Engineer: The target is the addiction module antidote protein, HigA family, from Enterobacterales, and the binder is an antibody Fv.

Target sequence: MKIEHPGKSLLFKLEQCGLSASELARKIGVPKNRITTIINGKRSITGDTALRLAHFFQSPPEYWLKLQLYFDLNEAKVKSEEEIQILPKFHMAESNRMSKDTNND

Starting design: VH: QVQLVQSGAEVKKPGSSVKVSCKASGGSISDYRTHWVRQAPGQGLEYLGYILPAYDDTNYNEKFKGRVTITADKSTSTAYMELSSLRSEDTAVYYCARLDSPDGTEYKEYWGQGTMVTVSS VL: DVVMTQSPLSLPVTLGQPASISCRSSQSLLDETNLQALYWFQQRPGQSPRRLIYKGSIRDSGVPDRFSGSGSGTDFTLKISRVEAEDVGVYYCMQNLQPLSTFGQGTKLEIK

The two are predicted to dock like this:
């Protein structure tokens, strides 16, 4: 499943609610172009915007930020996964567990 | 104000395909979903799918997946719906519809006039 | 797929009397943003469909106040308080919980 920019979800929400970008911007007290650039996929949803949206739509405060989080992670994965997969992993020492097992003798 | 003007009625044979156009006046088609809905004679409305050109996003009702293709031409402000492997059951009026905000205040709903497609041998 | 079931499918009504149409969805239409993704459309004879109600209960612009929508979750009702001659047509509920929509079967309203 493709993880899409949260602006596409915001556009769909506006369609469902019968609101334009301009009307939403006025209702949440932000410049119109903040909303239009989010909707066009050119701008991330920030914490400030997410709280304003959550208040207006009466949704969970983190709803829009979760969408942004999933998009950002997916974009990074698509761009860098092969590079990341060859990097080292941090390992905690497991000798205490193995030592305990051998001491049962 | 947005007006959606569809192409004229068509008569097709089974097994062929049809491509219906929907030209928008007074607005851009790039930033808005164009929806396609059909209605067989004496029957209810049936949703086919949509296109949102700004995201290269198309999606289809599973019933028609593999037979329906929805496209758009931004330069002519025209959306298209193509249905292939036509059967007599595909005889219907095909509508395009769109939510648009031409004056930037609130979305309004616009429907095309409908295109009758008759599939008969 | 979300299945939308309307009743009745045929509704003869005396002019000036109330009418009521039921719509049931196979799953809840309430999302995490408190949106009821339920819509009512009217299709007059020979015309394209027209949206009457969105968000389950909000009248669209220019829709007379004799139309009202109610319900939540899976059960929704469209009411016409006093049927007028121009109300003849077919009424559809529709859901768009996700961008792909589905319609109910339609309810044909006629003046008897």
């Amino acid at each position: 499943m493709k993880i899409e920019h949260p602006g596409k979800s915001l556009l769909f929400k506006l369609e469902q609610c019968g609101l334009s970008a301009s009307e939403l911007a006025r209702k949440i007290g932000v410049p119109k172009n903040r909303i239009t650039t989010i909707i066009n996929g050119k701008r991330s949803i920030t914490g400030d915007t997410a709280l304003r949206l959550a208040h207006f739509f009466q949704s969970p405060p983190e709803y829009w930020l979760k969408l942004q989080l999933y998009f950002d992670l997916n974009e990074a994965k698509v761009k860098s996964e092969e590079e990341i997969q060859i990097l080292p992993k941090f390992h905690m020492a497991e000798s205490n567990r193995m030592s305990k097992d051998t001491n049962n003798d | 104000q947005v007006q959606l003007v569809q192409s004229g009625a068509e008569v097709k044979k089974p097994g062929s395909s049809v491509k219906v156009s929907c030209k928008a006046s007074g607005g851009s088609i790039s930033d808005y979903r164009t929806h396609w809905v059909r209605q067989a004679p004496g029957q209810g409305l049936e949703y086919l799918g949509y296109i949102l050109p700004a995201y290269d996003d198309t999606n289809y009702n599973e019933k028609f997946k593999g037979r329906v293709t929805i496209t758009a031409d931004k330069s002519t402000s025209t959306a298209y719906m193509e249905l292939s492997s036509l059967r007599s059951e595909d005889t219907a009026v095909y509508y395009c519809a769109r939510l648009d905000s031409p004056d930037g205040t609130e979305y309004k709903e616009y429907w095309g006039q409908g295109t009758m497609v008759t599939v008969s041998s | 797929d979300v299945v939308m079931t309307q009743s009745p499918l045929s509704l003869p009504v005396t002019l000036g009397q109330p009418a009521s149409i039921s719509c049931r969805s196979s799953q809840s239409l309430l999302d995490e943003t408190n949106l009821q993704a339920l819509y009512w459309f009217q299709q007059r004879p020979g015309q394209s469909p027209r949206r009457l109600i969105y968000k389950g209960s909000i009248r669209d612009s220019g829709v007379p106040d004799r139309f009202s929508g109610s319900g939540s979750g899976t059960d929704f009702t469209l009411k016409i308080s006093r049927v007028e001659a121009e109300d003849v047509g077919v009424y559809y509920c529709m859901q768009n919980l996700q961008p792909l929509s589905t319609f109910g079967q339609g309810t044909k309203l006629e003046i008897k």

How does it sit?

Analyst: Every structure here, and every verdict on binding, is computed rather than measured. Numbering is sequential along each chain; HC and LC mark the binder's heavy and light chains, and unmarked residues are the target's.

HC Tyr55 and HC Asp57 engage target Lys8, HC Arg33 forms a salt bridge with Glu15, and CDR-H3 hydrogen-bonds to Ser20 through its backbone. The light chain covers Phe12, Lys13, Gln16 and Cys17 along a target helix.

Engineer: What does HC Arg33Asn + HC Leu99Val + LC Leu35Ile do?

Analyst: Predicted binding is reduced. In the parent, the best design so far, HC Arg33 and HC Leu99 both contact Glu15, and LC Leu35 lies against Gln16. The mutant cannot be placed reliably. Losing the arginine's salt bridge may matter, but no mutation is isolated.

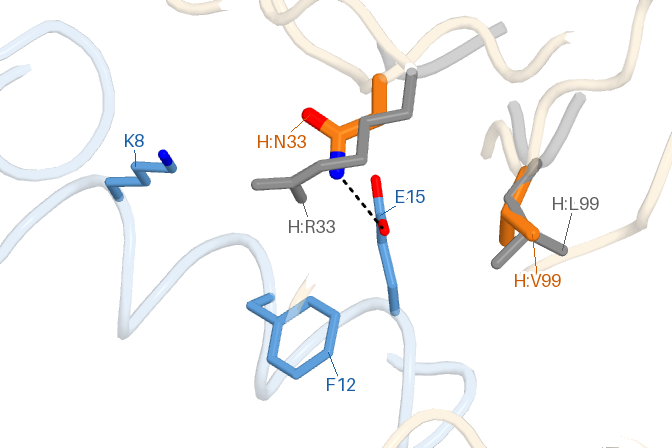
HC Arg33Asn and HC Leu99Val near target Lys8, Phe12 and Glu15, with old side chains gray, new ones orange and target residues blue. Each close-up shows one of several predicted models, with close polar atoms joined by dashes; some don't hold up in repeat predictions, and the text doesn't count them.

Engineer: And HC Ser101Asn?

Analyst: It is predicted to bind worse. The CDR-H3 serine only grazes Ser20, and the mutant's pose is uncertain, so the contacts offer no explanation.

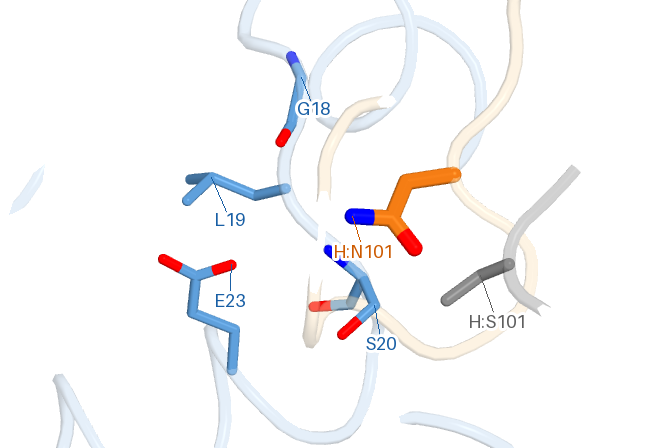
HC Ser101Asn laid onto the parent's pose, near target Leu19, Ser20 and Glu23.

Engineer: What about HC Asp31Asn + HC Ser101Asn + HC Pro102Tyr?

Analyst: Predicted binding is improved, and this becomes the parent. HC Asn31 hydrogen-bonds to Asn40, which the aspartate hardly reached. HC Tyr102 rests on Thr36 and Ile39, where proline had no lasting contact, and an aromatic ring plausibly suits those aliphatic surfaces. HC Asn101 only skims Ser20 and was unfavorable alone, so the gain probably involves the other mutations, though their shares are unknown.

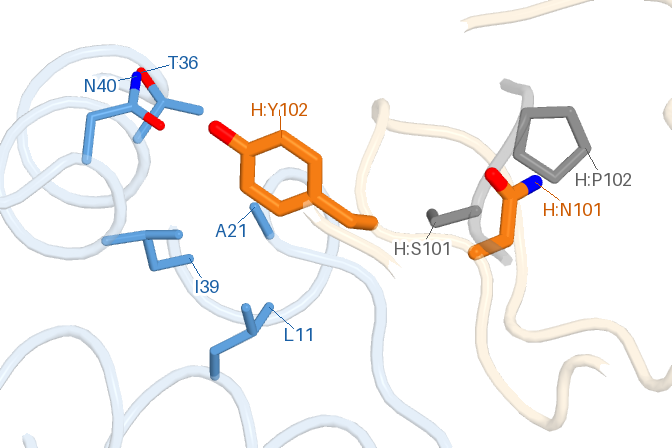
HC Pro102Tyr and HC Ser101Asn near target Thr36, Ile39 and Asn40, with the old binder laid onto the new pose.

Engineer: How does LC Gln98Leu fare?

Analyst: It is predicted to impair binding severely. The glutamine makes only marginal contact with Phe12, and no dependable pose emerges with leucine. That faint contact does not account for so large a loss.

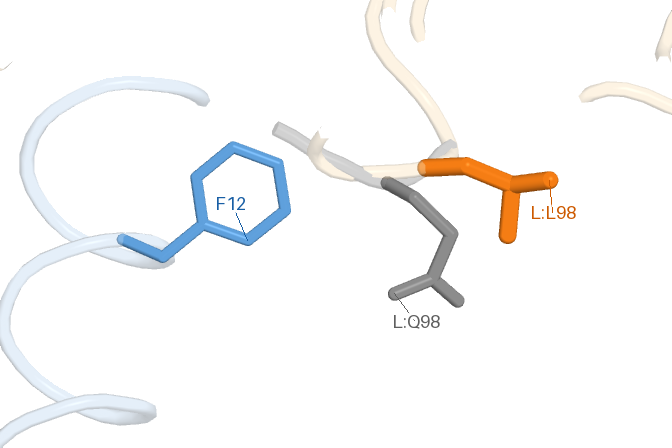
LC Gln98Leu beside target Phe12.

Engineer: What happens with HC Asp57Tyr?

Analyst: Predicted binding is greatly reduced. This CDR-H2 aspartate forms a salt bridge with Lys8. The mutant's placement is unresolved, but a neutral, bulky tyrosine cannot pair with the lysine's charge in that way, which is the likely cost.

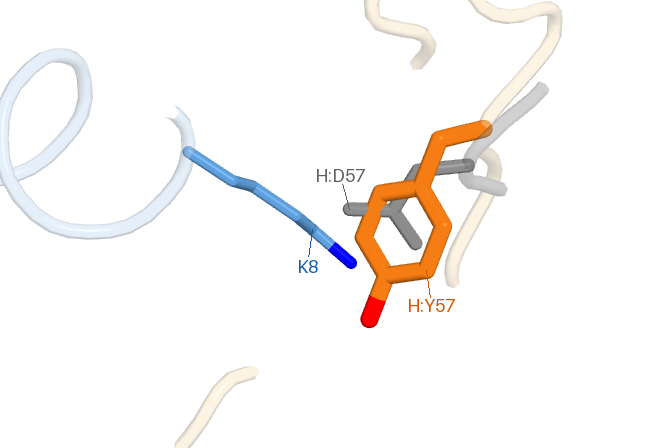
HC Asp57Tyr laid onto the parent's pose, beside target Lys8.

Engineer: And HC Tyr55Met, in the same loop?

Analyst: It is predicted to destabilize the complex. The tyrosine lies against Glu4 and Lys8 and hydrogen-bonds to the backbone of Lys8 and Ile39. Methionine has neither ring nor hydroxyl, so it probably gives up that anchoring, although there is no trustworthy pose to confirm it.

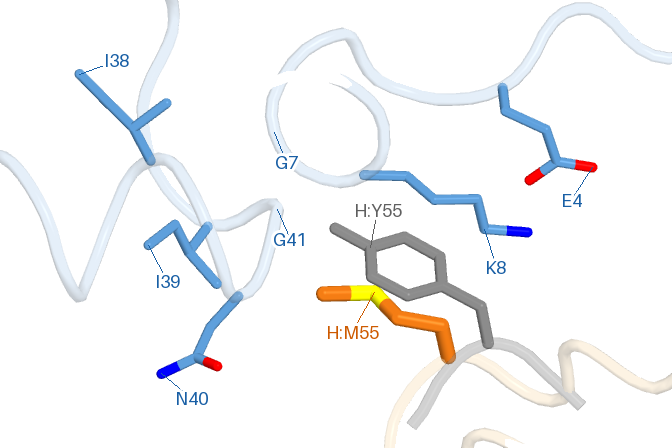
HC Tyr55Met among target Glu4, Lys8 and Ile39.

Engineer: What does HC Ala54Leu do?

Analyst: This mutant is predicted to bind better and is carried forward. Alanine made no consistent contact, whereas leucine reaches Ile39 and Asn40, and neighboring HC Tyr55 now also meets Gly7. The longer nonpolar side chain appears to cover surface that a methyl group leaves open.

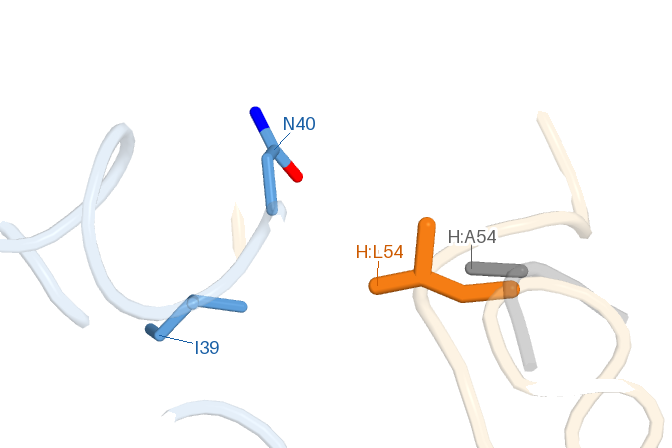
HC Ala54Leu beside target Ile39 and Asn40.

Engineer: How about LC Thr33Val?

Analyst: Predicted binding is essentially unchanged, so threonine stays. Valine loses the hydrogen bond to Lys13 but keeps the packing and adds Phe57 and Trp64. Elsewhere, LC Glu32 gains a salt bridge with Lys13 while LC Tyr39 lets go of Gln16. The gains and losses may cancel.

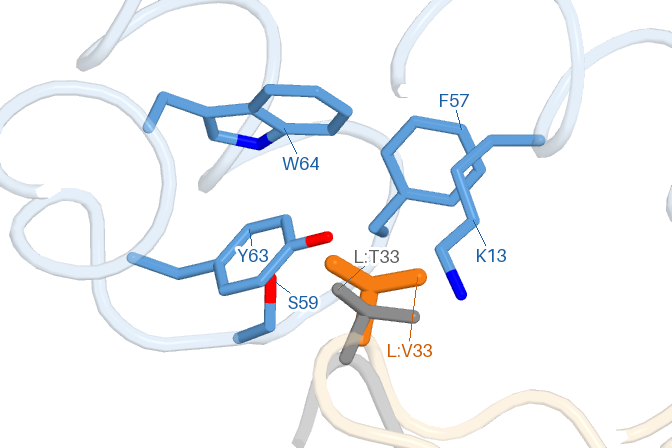
LC Thr33Val among target Lys13, Phe57, Ser59, Tyr63 and Trp64.

Engineer: And LC Pro99Ile?

Analyst: It is predicted to impair binding. Either residue sits against Phe12, but with isoleucine, LC Asn96 loses its contact with that ring. Proline's rigidity may help shape CDR-L3 around it.

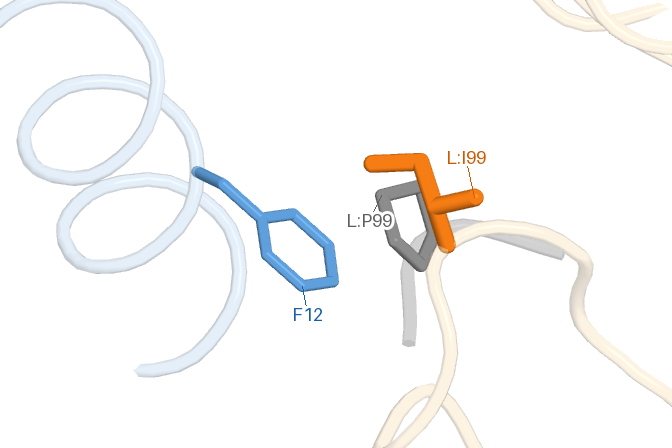
LC Pro99Ile beside target Phe12.

Engineer: What comes of HC Asp57Trp?

Analyst: The mutant is predicted to bind far worse, and its pose is unreliable. Like tyrosine, tryptophan replaces the carboxylate paired with Lys8 by a large neutral ring. Lost charge, added bulk or both could explain these results.

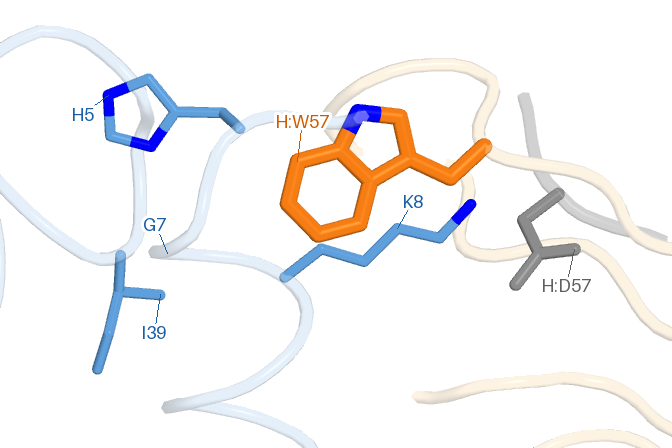
HC Asp57Trp near target His5, Gly7, Lys8 and Ile39.

Engineer: What about HC Leu52Lys + HC Asn101Tyr + LC Leu35Thr?

Analyst: Together they are predicted to destabilize the complex greatly. In the parent, HC Leu52 meets Leu11, HC Asn101 brushes Ser20 and Ala21, and LC Leu35 covers Gln16 and Cys17. A charge beside nonpolar Leu11 could be costly, but with combined mutations and no settled pose, the cause stays open.

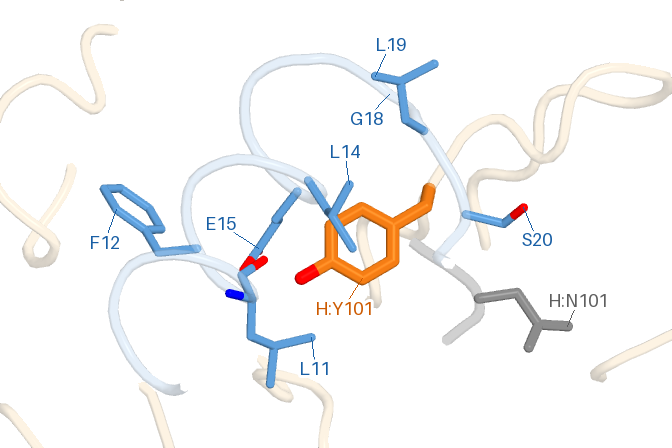
HC Asn101Tyr laid onto the parent's pose, near target Leu11, Leu14, Glu15 and Ser20.

Engineer: And LC Ile58Asp?

Analyst: Predicted binding is improved, making this the new parent. Neither residue at this CDR-L2 position holds a contact with the target. Elsewhere, HC Tyr102 gains Asn40, LC Tyr39 leaves Gln16 to hydrogen-bond with the Glu15 backbone, and LC Asn96 loses Phe12. The effect seems indirect, and these shifts do not clearly explain it.

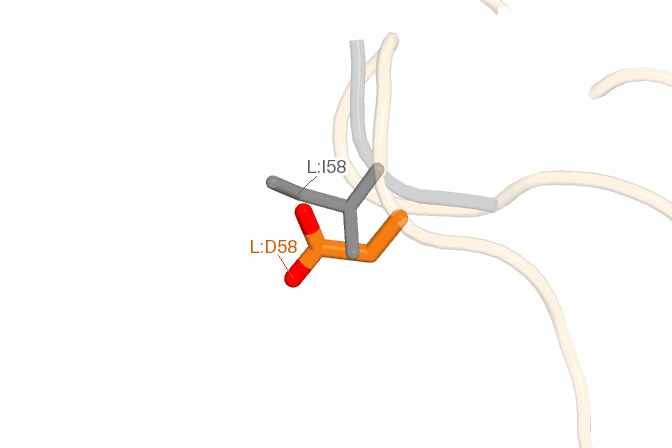
LC Ile58Asp, with no target residue close enough to draw.

Engineer: How does HC Tyr55Lys fare?

Analyst: Predicted binding is sharply reduced. The parent's ring lies along His5, Gly7 and Lys8, with hydrogen bonds to the target backbone. The mutant has no reliable placement. As with methionine, that anchoring is probably lost, and a positive charge near Lys8 may add repulsion.

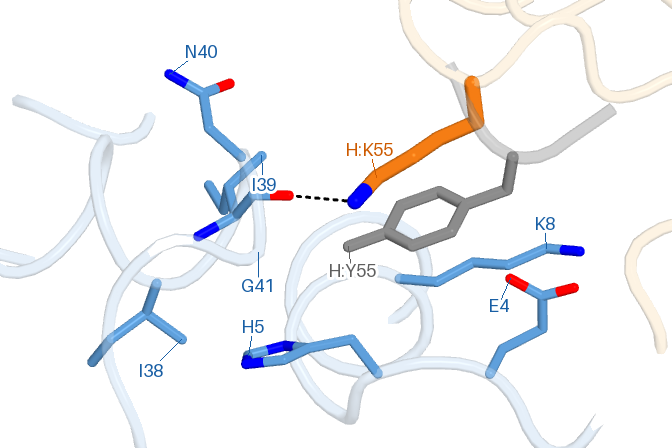
HC Tyr55Lys among target His5, Lys8 and Ile39.

Engineer: What does LC Leu97Val do?

Analyst: It leaves predicted binding about unchanged, and the parent stands. Both side chains only brush Phe12 and Gln16. LC Tyr39 returns from Glu15 to Gln16 and LC Asn96 regains Phe12, with no evident net benefit.

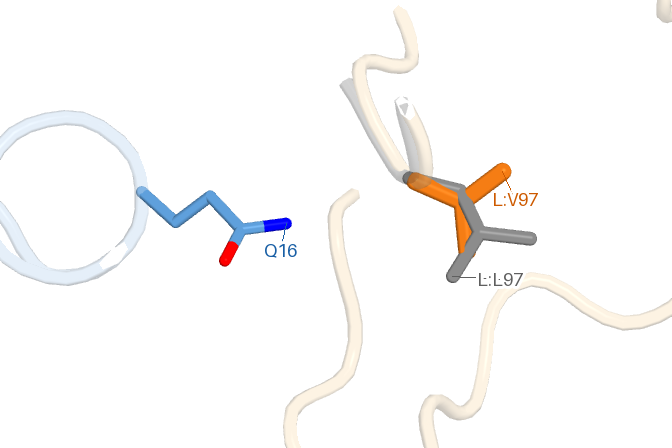
LC Leu97Val beside target Gln16.

Engineer: And HC Asn31Leu + HC Leu52Phe + LC Tyr54Phe?

Analyst: This mutant is predicted to bind much worse. HC position 31 stays at the fringe of Leu11 and Asn40, HC Phe52 keeps Leu11 and adds Lys8, and LC Phe54 still covers Cys17 and Gly18. Such similar contacts neither explain the drop nor single out a mutation.

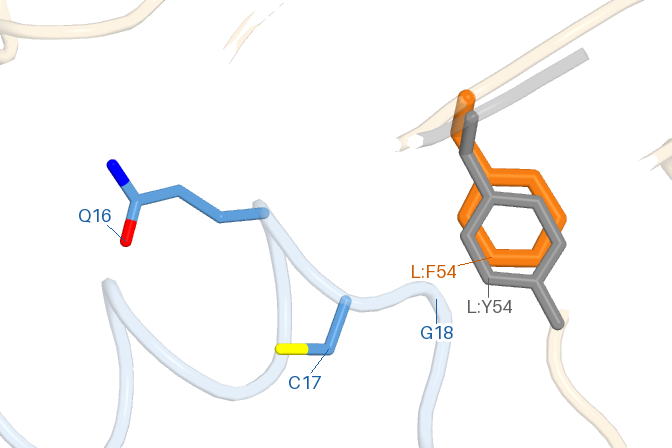
LC Tyr54Phe beside target Gln16, Cys17 and Gly18.

Engineer: What about HC Leu99Val alone?

Analyst: It is predicted to stabilize the complex and is kept. Valine sits against Glu15 as leucine did, while LC Tyr39 regains Gln16 and LC Asn96 regains Phe12. The smaller side chain may let the interface settle, although those contacts also returned with LC Leu97Val without a gain. The earlier loss in a triple mutant containing HC Leu99Val probably reflects its companions or the different parent.

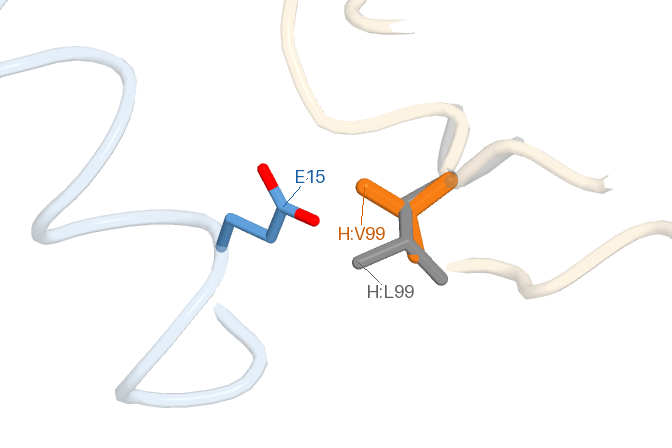
HC Leu99Val beside target Glu15.

Engineer: And HC Glu106Tyr + HC Tyr107Phe + LC Leu35Ile?

Analyst: Predicted binding is roughly unchanged, so the parent stays. HC Tyr106 leans on Glu23, which glutamate scarcely reached, and HC Phe107 keeps the tyrosine's contacts. LC Ile35 trades Gln16 for Cys17 and Phe57, while LC Thr33 loses Ser59. The mutations could each be neutral or could offset one another.

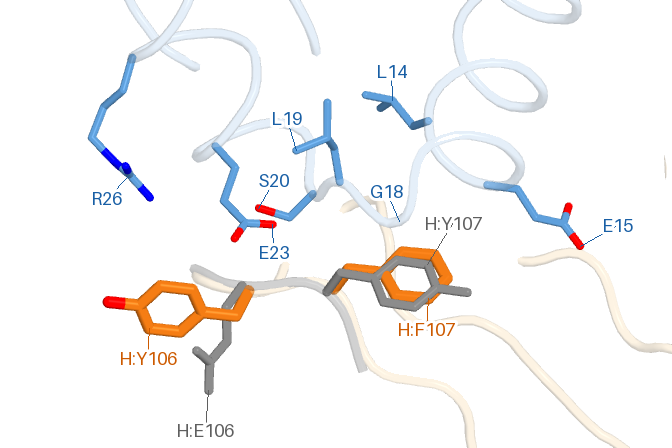
HC Tyr107Phe and HC Glu106Tyr near target Glu15, Gly18, Leu19 and Glu23.

Engineer: Which design ranks highest overall?

Analyst: The one carrying HC Asp31Asn + HC Ala54Leu + HC Leu99Val + HC Ser101Asn + HC Pro102Tyr + LC Ile58Asp. It is predicted to bind far better than the start, and its interface is modelled with confidence.

Final design: VH: QVQLVQSGAEVKKPGSSVKVSCKASGGSISNYRTHWVRQAPGQGLEYLGYILPLYDDTNYNEKFKGRVTITADKSTSTAYMELSSLRSEDTAVYYCARVDNYDGTEYKEYWGQGTMVTVSS VL: DVVMTQSPLSLPVTLGQPASISCRSSQSLLDETNLQALYWFQQRPGQSPRRLIYKGSDRDSGVPDRFSGSGSGTDFTLKISRVEAEDVGVYYCMQNLQPLSTFGQGTKLEIK

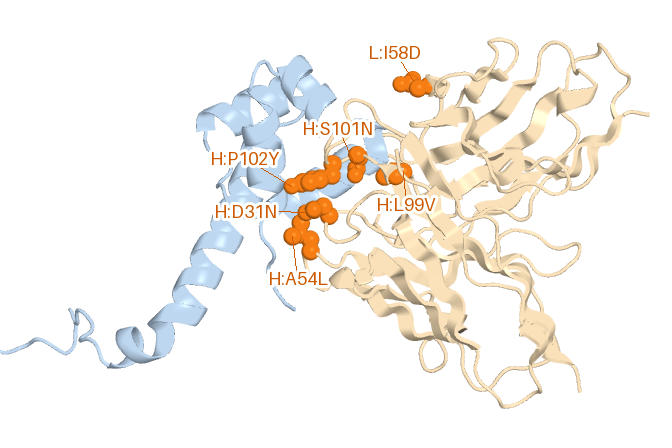
The whole final complex, with the target pale blue, the binder pale orange and side chains that differ from the start as orange spheres.

Engineer: So what does this target want from a binder?

Analyst: Around target Lys8, the predictions favor a small acidic residue at HC 57 and tyrosine at HC 55, which supplies both a ring and hydrogen bonds to the target backbone. Around Ile39 and Asn40, they favor nonpolar reach from HC Leu54, along with aromatic HC Tyr102 and polar HC Asn31, whose support comes only as a group with HC Asn101.

Along the helix, the best model meets Glu15 with positive HC Arg33 and compact HC Val99, Leu11 with HC Leu52, Lys13 with acidic LC Asp31, and Phe12 with rigid LC Pro99. The predictions also prefer LC Gln98 and LC Asp58 despite little or no direct contact, and tolerate valine at LC 33 or LC 97. They argue against bulky aromatics at HC 57, methionine or lysine at HC 55, leucine at LC 98 and isoleucine at LC 99.